# Nanobody variants against a bacterial sulfurtransferase

The target is a bacterial sulfurtransferase: MSIIVNGKTINLDEEGFLVNLEDWDEDVAEHLAKNEGLEISTEHSLLIHKAREFYLEKQNTPSTREVIHMIADNLGQDPIVDRRSIDKYLYQLFPHGPDKQLAKLAGLPKPLPSDTEA

The starting nanobody, numbered sequentially like the target: QVQLVESGGGLVQAGGTLKLSCAASGSIDLGMANAWYRQAPGKQRELVASIFGVVLIYYADSVKGRFTISKDNAENTLYLRMNSLKPEDTAVYYCKAYIVENYNIYPYWGQGTQVTVSS

Predicted complex (target, then binder):
Amino acid sequence: MSIIVNGKTINLDEEGFLVNLEDWDEDVAEHLAKNEGLEISTEHSLLIHKAREFYLEKQNTPSTREVIHMIADNLGQDPIVDRRSIDKYLYQLFPHGPDKQLAKLAGLPKPLPSDTEA
Amino acid sequence: QVQLVESGGGLVQAGGTLKLSCAASGSIDLGMANAWYRQAPGKQRELVASIFGVVLIYYADSVKGRFTISKDNAENTLYLRMNSLKPEDTAVYYCKAYIVENYNIYPYWGQGTQVTVSS
Repeated sequence: MSIIVNGKTINLDEEGFLVNLEDWDEDVAEHLAKNEGLEISTEHSLLIHKAREFYLEKQNTPSTREVIHMIADNLGQDPIVDRRSIDKYLYQLFPHGPDKQLAKLAGLPKPLPSDTEA
Repeated sequence: QVQLVESGGGLVQAGGTLKLSCAASGSIDLGMANAWYRQAPGKQRELVASIFGVVLIYYADSVKGRFTISKDNAENTLYLRMNSLKPEDTAVYYCKAYIVENYNIYPYWGQGTQVTVSS
């Protein structure tokens, strides 16, 4: 299937992921977010950027666990920062699954399945 | 440069109520993690309350049930409502925020507001 962004046709797979990862830009991300029922906040933009940096470095889409690590590392050893709070916050930002929704909005390949199926 | 500005401090009698506010210069988003700390004379700065997102809230045992942290996303303002104040609550109160700049997260502290609770 496809969407049109700034007069350009952008091809998506059956699940709504970009077919060509080079088609991604911030306007494409906004369009994909609306299709997911989301509005991109400052925090969504941060995580999208961090996910794209991760992909450029590691050649892999970050898992939810890796996203939690990225946030925790940025917040240091402050007592208000714990991984369970970050995990819950990620589900507030991405109600249908942080790994899939973040990857989709960041124009990255579909993440590998979690080790834990439940 | 981003500056956090606290307000609402002052002198109050024991049992009284104060409401502290904190906002960033330029009305900048306070980010995902915000907190109130306090420092009494001769003591180390201590965490009073924190909020992660909108609903993930922590209180120090010494203030639980008396203080309420909240955040107004429309005004980008962090609050601390302090009820049933005690002389031991006397301190300089600081807000802390983790603010997004250039796709990074940076910690910022306010300059503090004095709260004095008389017996």

All structures here are modeled, so every binding effect is a prediction rather than a measurement.

## Variant 1

Q: The binder's G31 (CDR1) grazes target E43, and N104 (CDR3) hydrogen-bonds to target K50. Which way does G31->D + N104->R move binding?

A: Sharply downward, by prediction, and no reliable pose emerges. Each substitution may bring like charges together: aspartate near E43, arginine near K50. The starting design remains the incumbent.

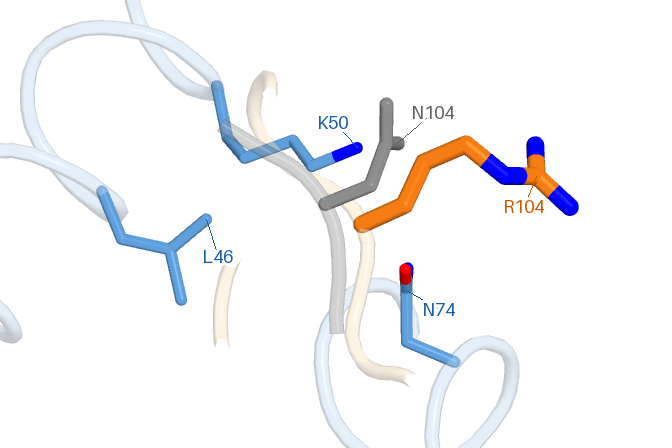
N104->R overlaid on the earlier pose, with the old side chain gray, the new one orange, and target L46, K50 and N74 blue. These views use one predicted model apiece and draw its polar contacts as dashes; the text follows the consensus of the predictions, so the two can differ.

## Variant 2

Q: Binder A35 rests on target I80. In CDR3, Y103 lies against target S45, L46 and H49, and I105 against L46, N74 and L75. Does A35->P + Y103->R + I105->M bind better or worse than the incumbent?

A: Far worse, the prediction says. The complex cannot be modeled with confidence, but proline may distort the binder's strand, and arginine may replace the aromatic ring poorly.

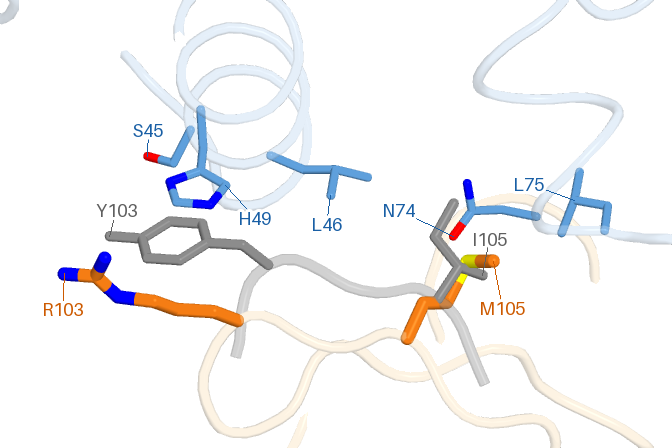
Y103->R + I105->M overlaid on the earlier pose, beside target L46, H49 and L75.

## Variant 3

Q: Binder M32 contacts target E43 and Y89, while S50 (CDR2) meets target I80. Is M32->Y + S50->F positive, negative or null for affinity?

A: Negative, most likely, and the modeled placement is uncertain. Either ring could crowd the interface.

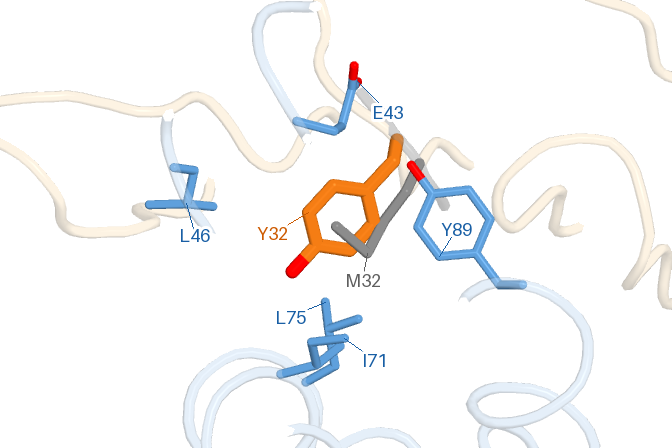
M32->Y near target E43, L75 and Y89.

## Variant 4

Q: In CDR2, F52 sits against target L75, S85, I86 and Y89, and L56 against S85 and K88. Should F52->L + L56->V leave binding intact or change it?

A: Change it for the better, as computed, making this the incumbent. L52 keeps S85, I86 and Y89, while V56 has no lasting contact. Binder A33 now reaches L75, and binder I57 reaches S85. Smaller side chains may let the loop settle closer.

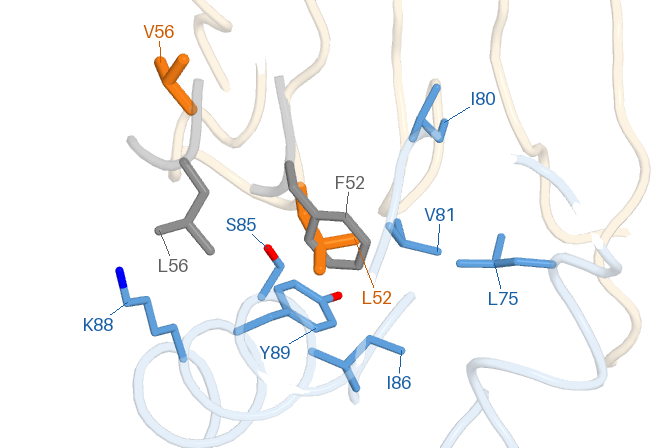
F52->L + L56->V beside target S85, I86, K88 and Y89.

## Variant 5

Q: Binder V54 brushes target Q92, I57 leans on target I80, V81 and S85, and I105 on L46, N74 and L75. Is V54->A + I57->T + I105->V likely to make the binder stickier?

A: No, it is predicted to be less sticky. A54 and T57 hold no stable contacts, and V105 loses N74. Trimming these side chains together probably gives up too much nonpolar surface.

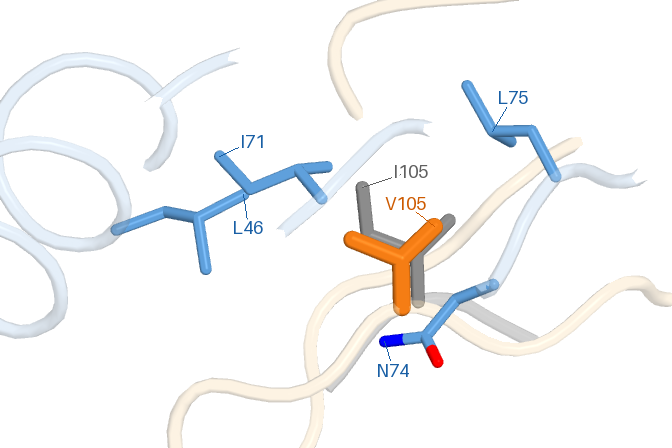
I105->V with target L46, N74 and L75.

## Variant 6

Q: Binder D29 (CDR1) touches target T42 and sits near the similarly charged E43. In which direction does D29->Y shift binding?

A: No real shift is predicted, so the incumbent stays. Y29 contacts both residues and hydrogen-bonds to E43, but binder V100 loses target L46, perhaps offsetting the relief from repulsion.

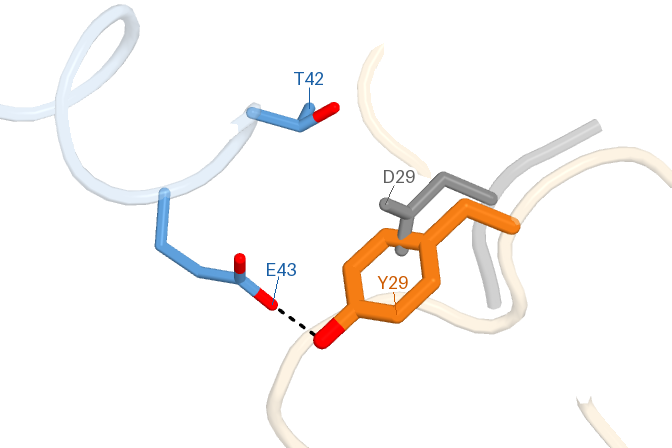
D29->Y beside target T42 and E43.

## Variant 7

Q: Binder M32 lies on target E43 and Y89, and L52 on S85, I86 and Y89. Is M32->L + L52->F a better or worse binder?

A: Worse; modeled binding drops. L32 keeps the same partners and F52 adds target I71 and V81, yet binder Y103 loses L46 and its backbone hydrogen bond to K50. Extra bulk in CDR2 may unseat CDR3, though the leucine could also contribute.

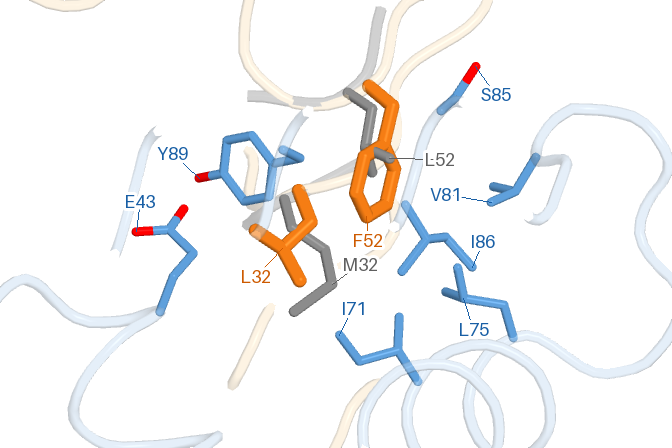
M32->L + L52->F among target E43, I71, I86 and Y89.

## Variant 8

Q: Binder L52 nestles against target S85, I86 and Y89. How does L52->Y alone rate for affinity?

A: Negative, by prediction. Y52 keeps those partners and hydrogen-bonds to the backbone of target I80, but binder Y103 again loses L46. This site seems to suit leucine better than a ring, even one offering a hydrogen bond.

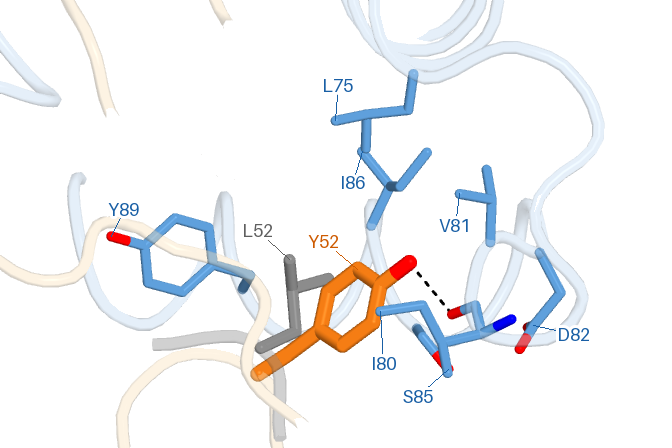
L52->Y with target I80, S85, I86 and Y89.

## Variant 9

Q: In CDR3, V100 touches target T42 and L46. Will V100->I alter binding?

A: It is expected to improve binding, and becomes the incumbent. I100 also reaches target E43, and binder M32 gains L75, although contacts with I80 and S85 thin out. The extra carbon plausibly fills space along the target helix.

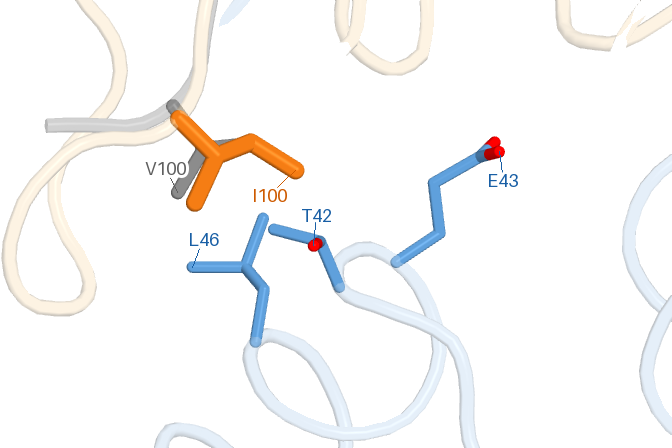
V100->I against target T42, E43 and L46.

## Variant 10

Q: Binder M32 spans target E43, L75 and Y89. Y98 (CDR3) rests on target L75 and D78 and hydrogen-bonds to the latter. Does M32->H + Y98->H make the binder stickier?

A: No, far less sticky in the model. H32 hydrogen-bonds to Y89 but loses L75, while H98 keeps only L75. Polar histidines probably cover the patch around this leucine poorly.

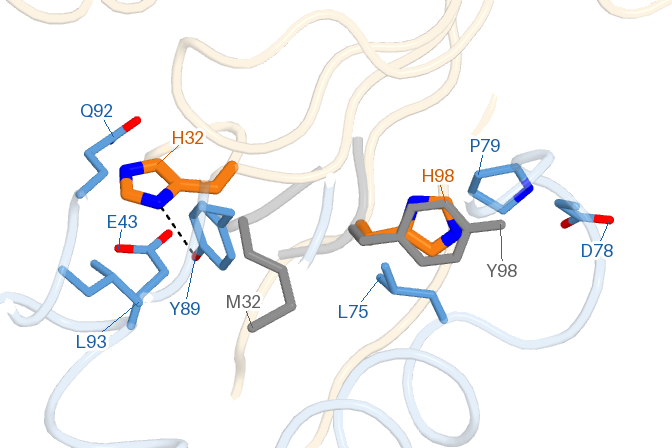
M32->H + Y98->H near target L75, D78 and Y89.

## Variant 11

Q: In CDR2, V55 contacts target K88 and Y58 skims P79. Binder I105 meets target L46 and N74. Where does V55->N + Y58->N + I105->V take binding?

A: Upward, as computed, giving a new incumbent. N55 hydrogen-bonds to target Q92 and N58 to S85, while V105 keeps both partners. The amides may suit this polar helix face, though no substitution is isolated. I105->V also appears in variant 5, so its own effect is unclear.

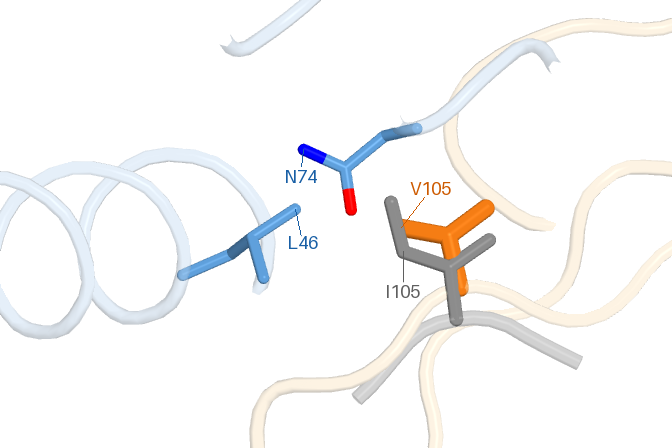
I105->V beside target L46 and N74.

## Variant 12

Q: Binder V56 now lies against target S85, K88 and Y89, and V105 against L46 and N74. Is V56->S + V105->E better or worse than the incumbent?

A: Much worse; predicted binding falls steeply. S56 keeps its neighbors and hydrogen-bonds to the S85 backbone, and E105 adds L75, but binder Y37 loses its hydrogen bond to target D78. Burying a charge between leucines is a plausible cost, as is losing valine's nonpolar surface at 56.

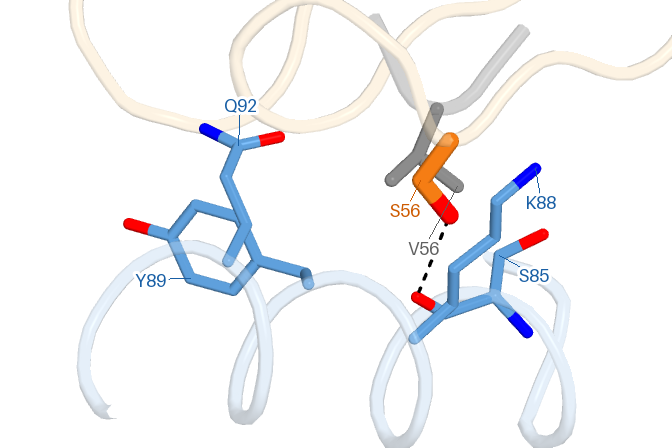
V56->S with target S85, K88 and Y89.

## Variant 13

Q: Binder S50 touches target I80, while N104 now only grazes L46 and K50. Is S50->Y + N104->K positive, negative or null?

A: Null, by prediction, and it is not kept. Y50 adds a hydrogen bond to target S85, K104 scarcely reaches the target, and binder Y103 loses its backbone bond to K50. Gain and loss may cancel.

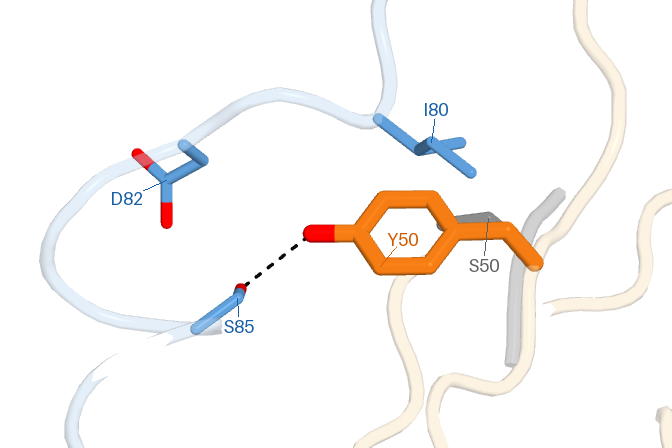
S50->Y near target I80, D82 and S85.

## Variant 14

Q: Binder M32 contacts target E43, L46, L75 and Y89. Y98 covers L75, D78 and I80, hydrogen-bonding to D78 and the L75 backbone, while I99 has no regular partner. Does M32->L + Y98->F + I99->V leave binding intact?

A: It leaves modeled binding about the same, so the incumbent stands. L32 loses L46 and L75, and V99 stays clear of the target. F98 retains its packing without the hydrogen bonds, suggesting that they are dispensable.

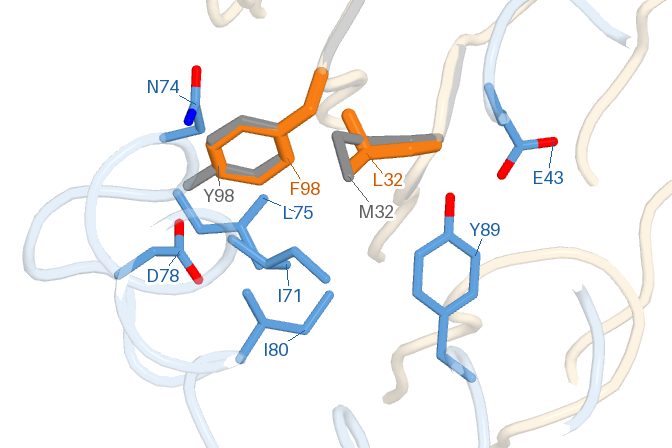
M32->L + Y98->F around target L75, D78, I80 and Y89.

## Variant 15

Q: Binder N34 (CDR1) makes no consistent contact, and Y98 still covers target L75, D78 and I80 with its hydrogen bonds in place. Is N34->V + Y98->F likely to be stickier?

A: Yes, predicted stickier, and it becomes the incumbent. F98 keeps the packing, V34 stays off the target, and binder M32 trades E43 and L46 for I71. The contacts do not clearly explain the gain. Valine might steady the binder's fold, or phenylalanine might be easier to bury.

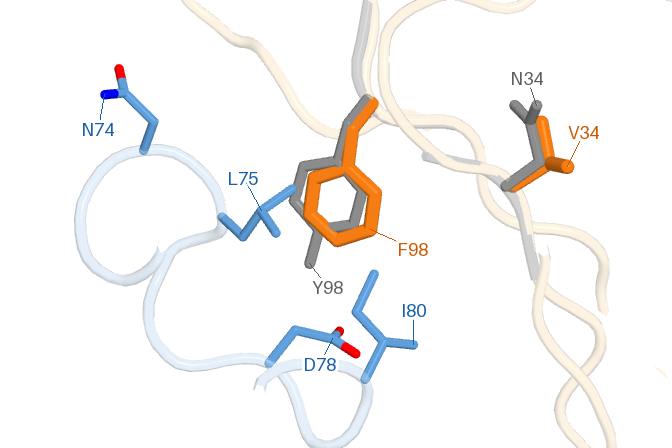
N34->V + Y98->F with target L75, D78 and I80.

## Variant 16

Q: Binder G31 has no firm contact, while M32 sits among target I71, L75 and Y89. Which way does G31->F + M32->L push binding?

A: Downward, in the prediction. F31 finds no stable partner, L32 loses I71, and binder L52 loses S85. Branched leucine may not reach as deep as methionine, or replacing glycine may reshape the loop.

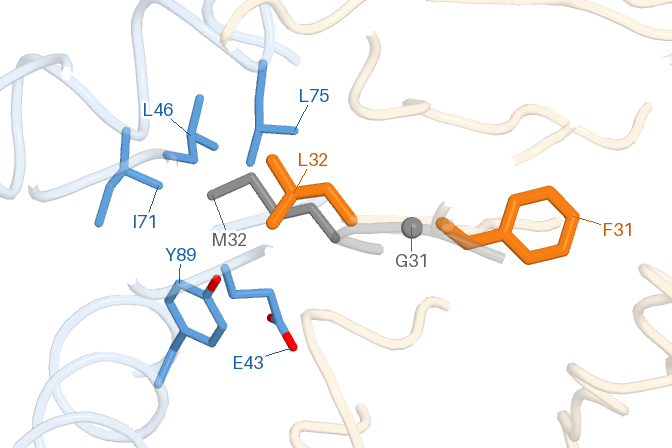
G31->F + M32->L near target I71, L75 and Y89.

## What this target wants

The best design overall is variant 15: QVQLVESGGGLVQAGGTLKLSCAASGSIDLGMAVAWYRQAPGKQRELVASILGVNVINYADSVKGRFTISKDNAENTLYLRMNSLKPEDTAVYYCKAFIIENYNVYPYWGQGTQVTVSS

It carries N34->V + F52->L + V55->N + L56->V + Y58->N + Y98->F + V100->I + I105->V and is predicted to bind far better than the start, with a confidently modeled interface.

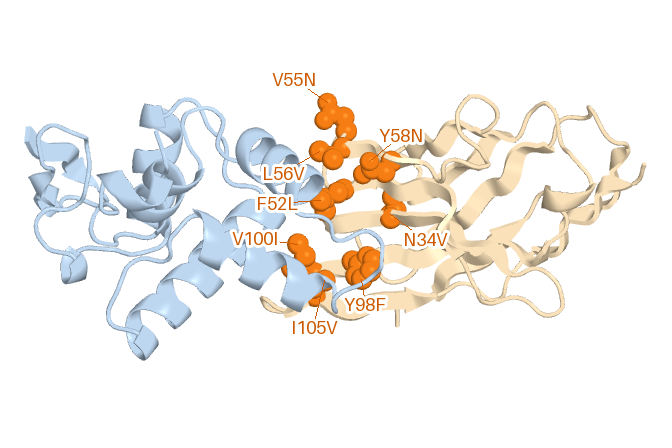
The final complex, with the target pale blue, the binder pale orange, and side chains that differ from the start as orange spheres.

The predictions favor a well-fitted nonpolar core. Binder M32 lies among target I71, L75 and Y89, and no variant replacing it comes out ahead. L52 and V56 cover the target helix around S85 and Y89, and F98 covers L75 and I80. Along the helix bearing target L46, the favored binder residues are isoleucine at 100, the original tyrosine at 103 and a branched nonpolar side chain at 105.

Polar contacts surround this core. Binder N55 and N58 hydrogen-bond to target Q92 and S85. Target D78 takes a salt bridge from binder K96 and a hydrogen bond from Y37, though neither position is tested.

The predictions argue against a ring at binder position 52. Less certainly, because the substitutions come in combination, they disfavor histidines at 32 and 98, charges at 103 and 105, proline at 35, and like charges facing target E43 or K50. An added hydrogen bond seems to offer little when packing elsewhere suffers.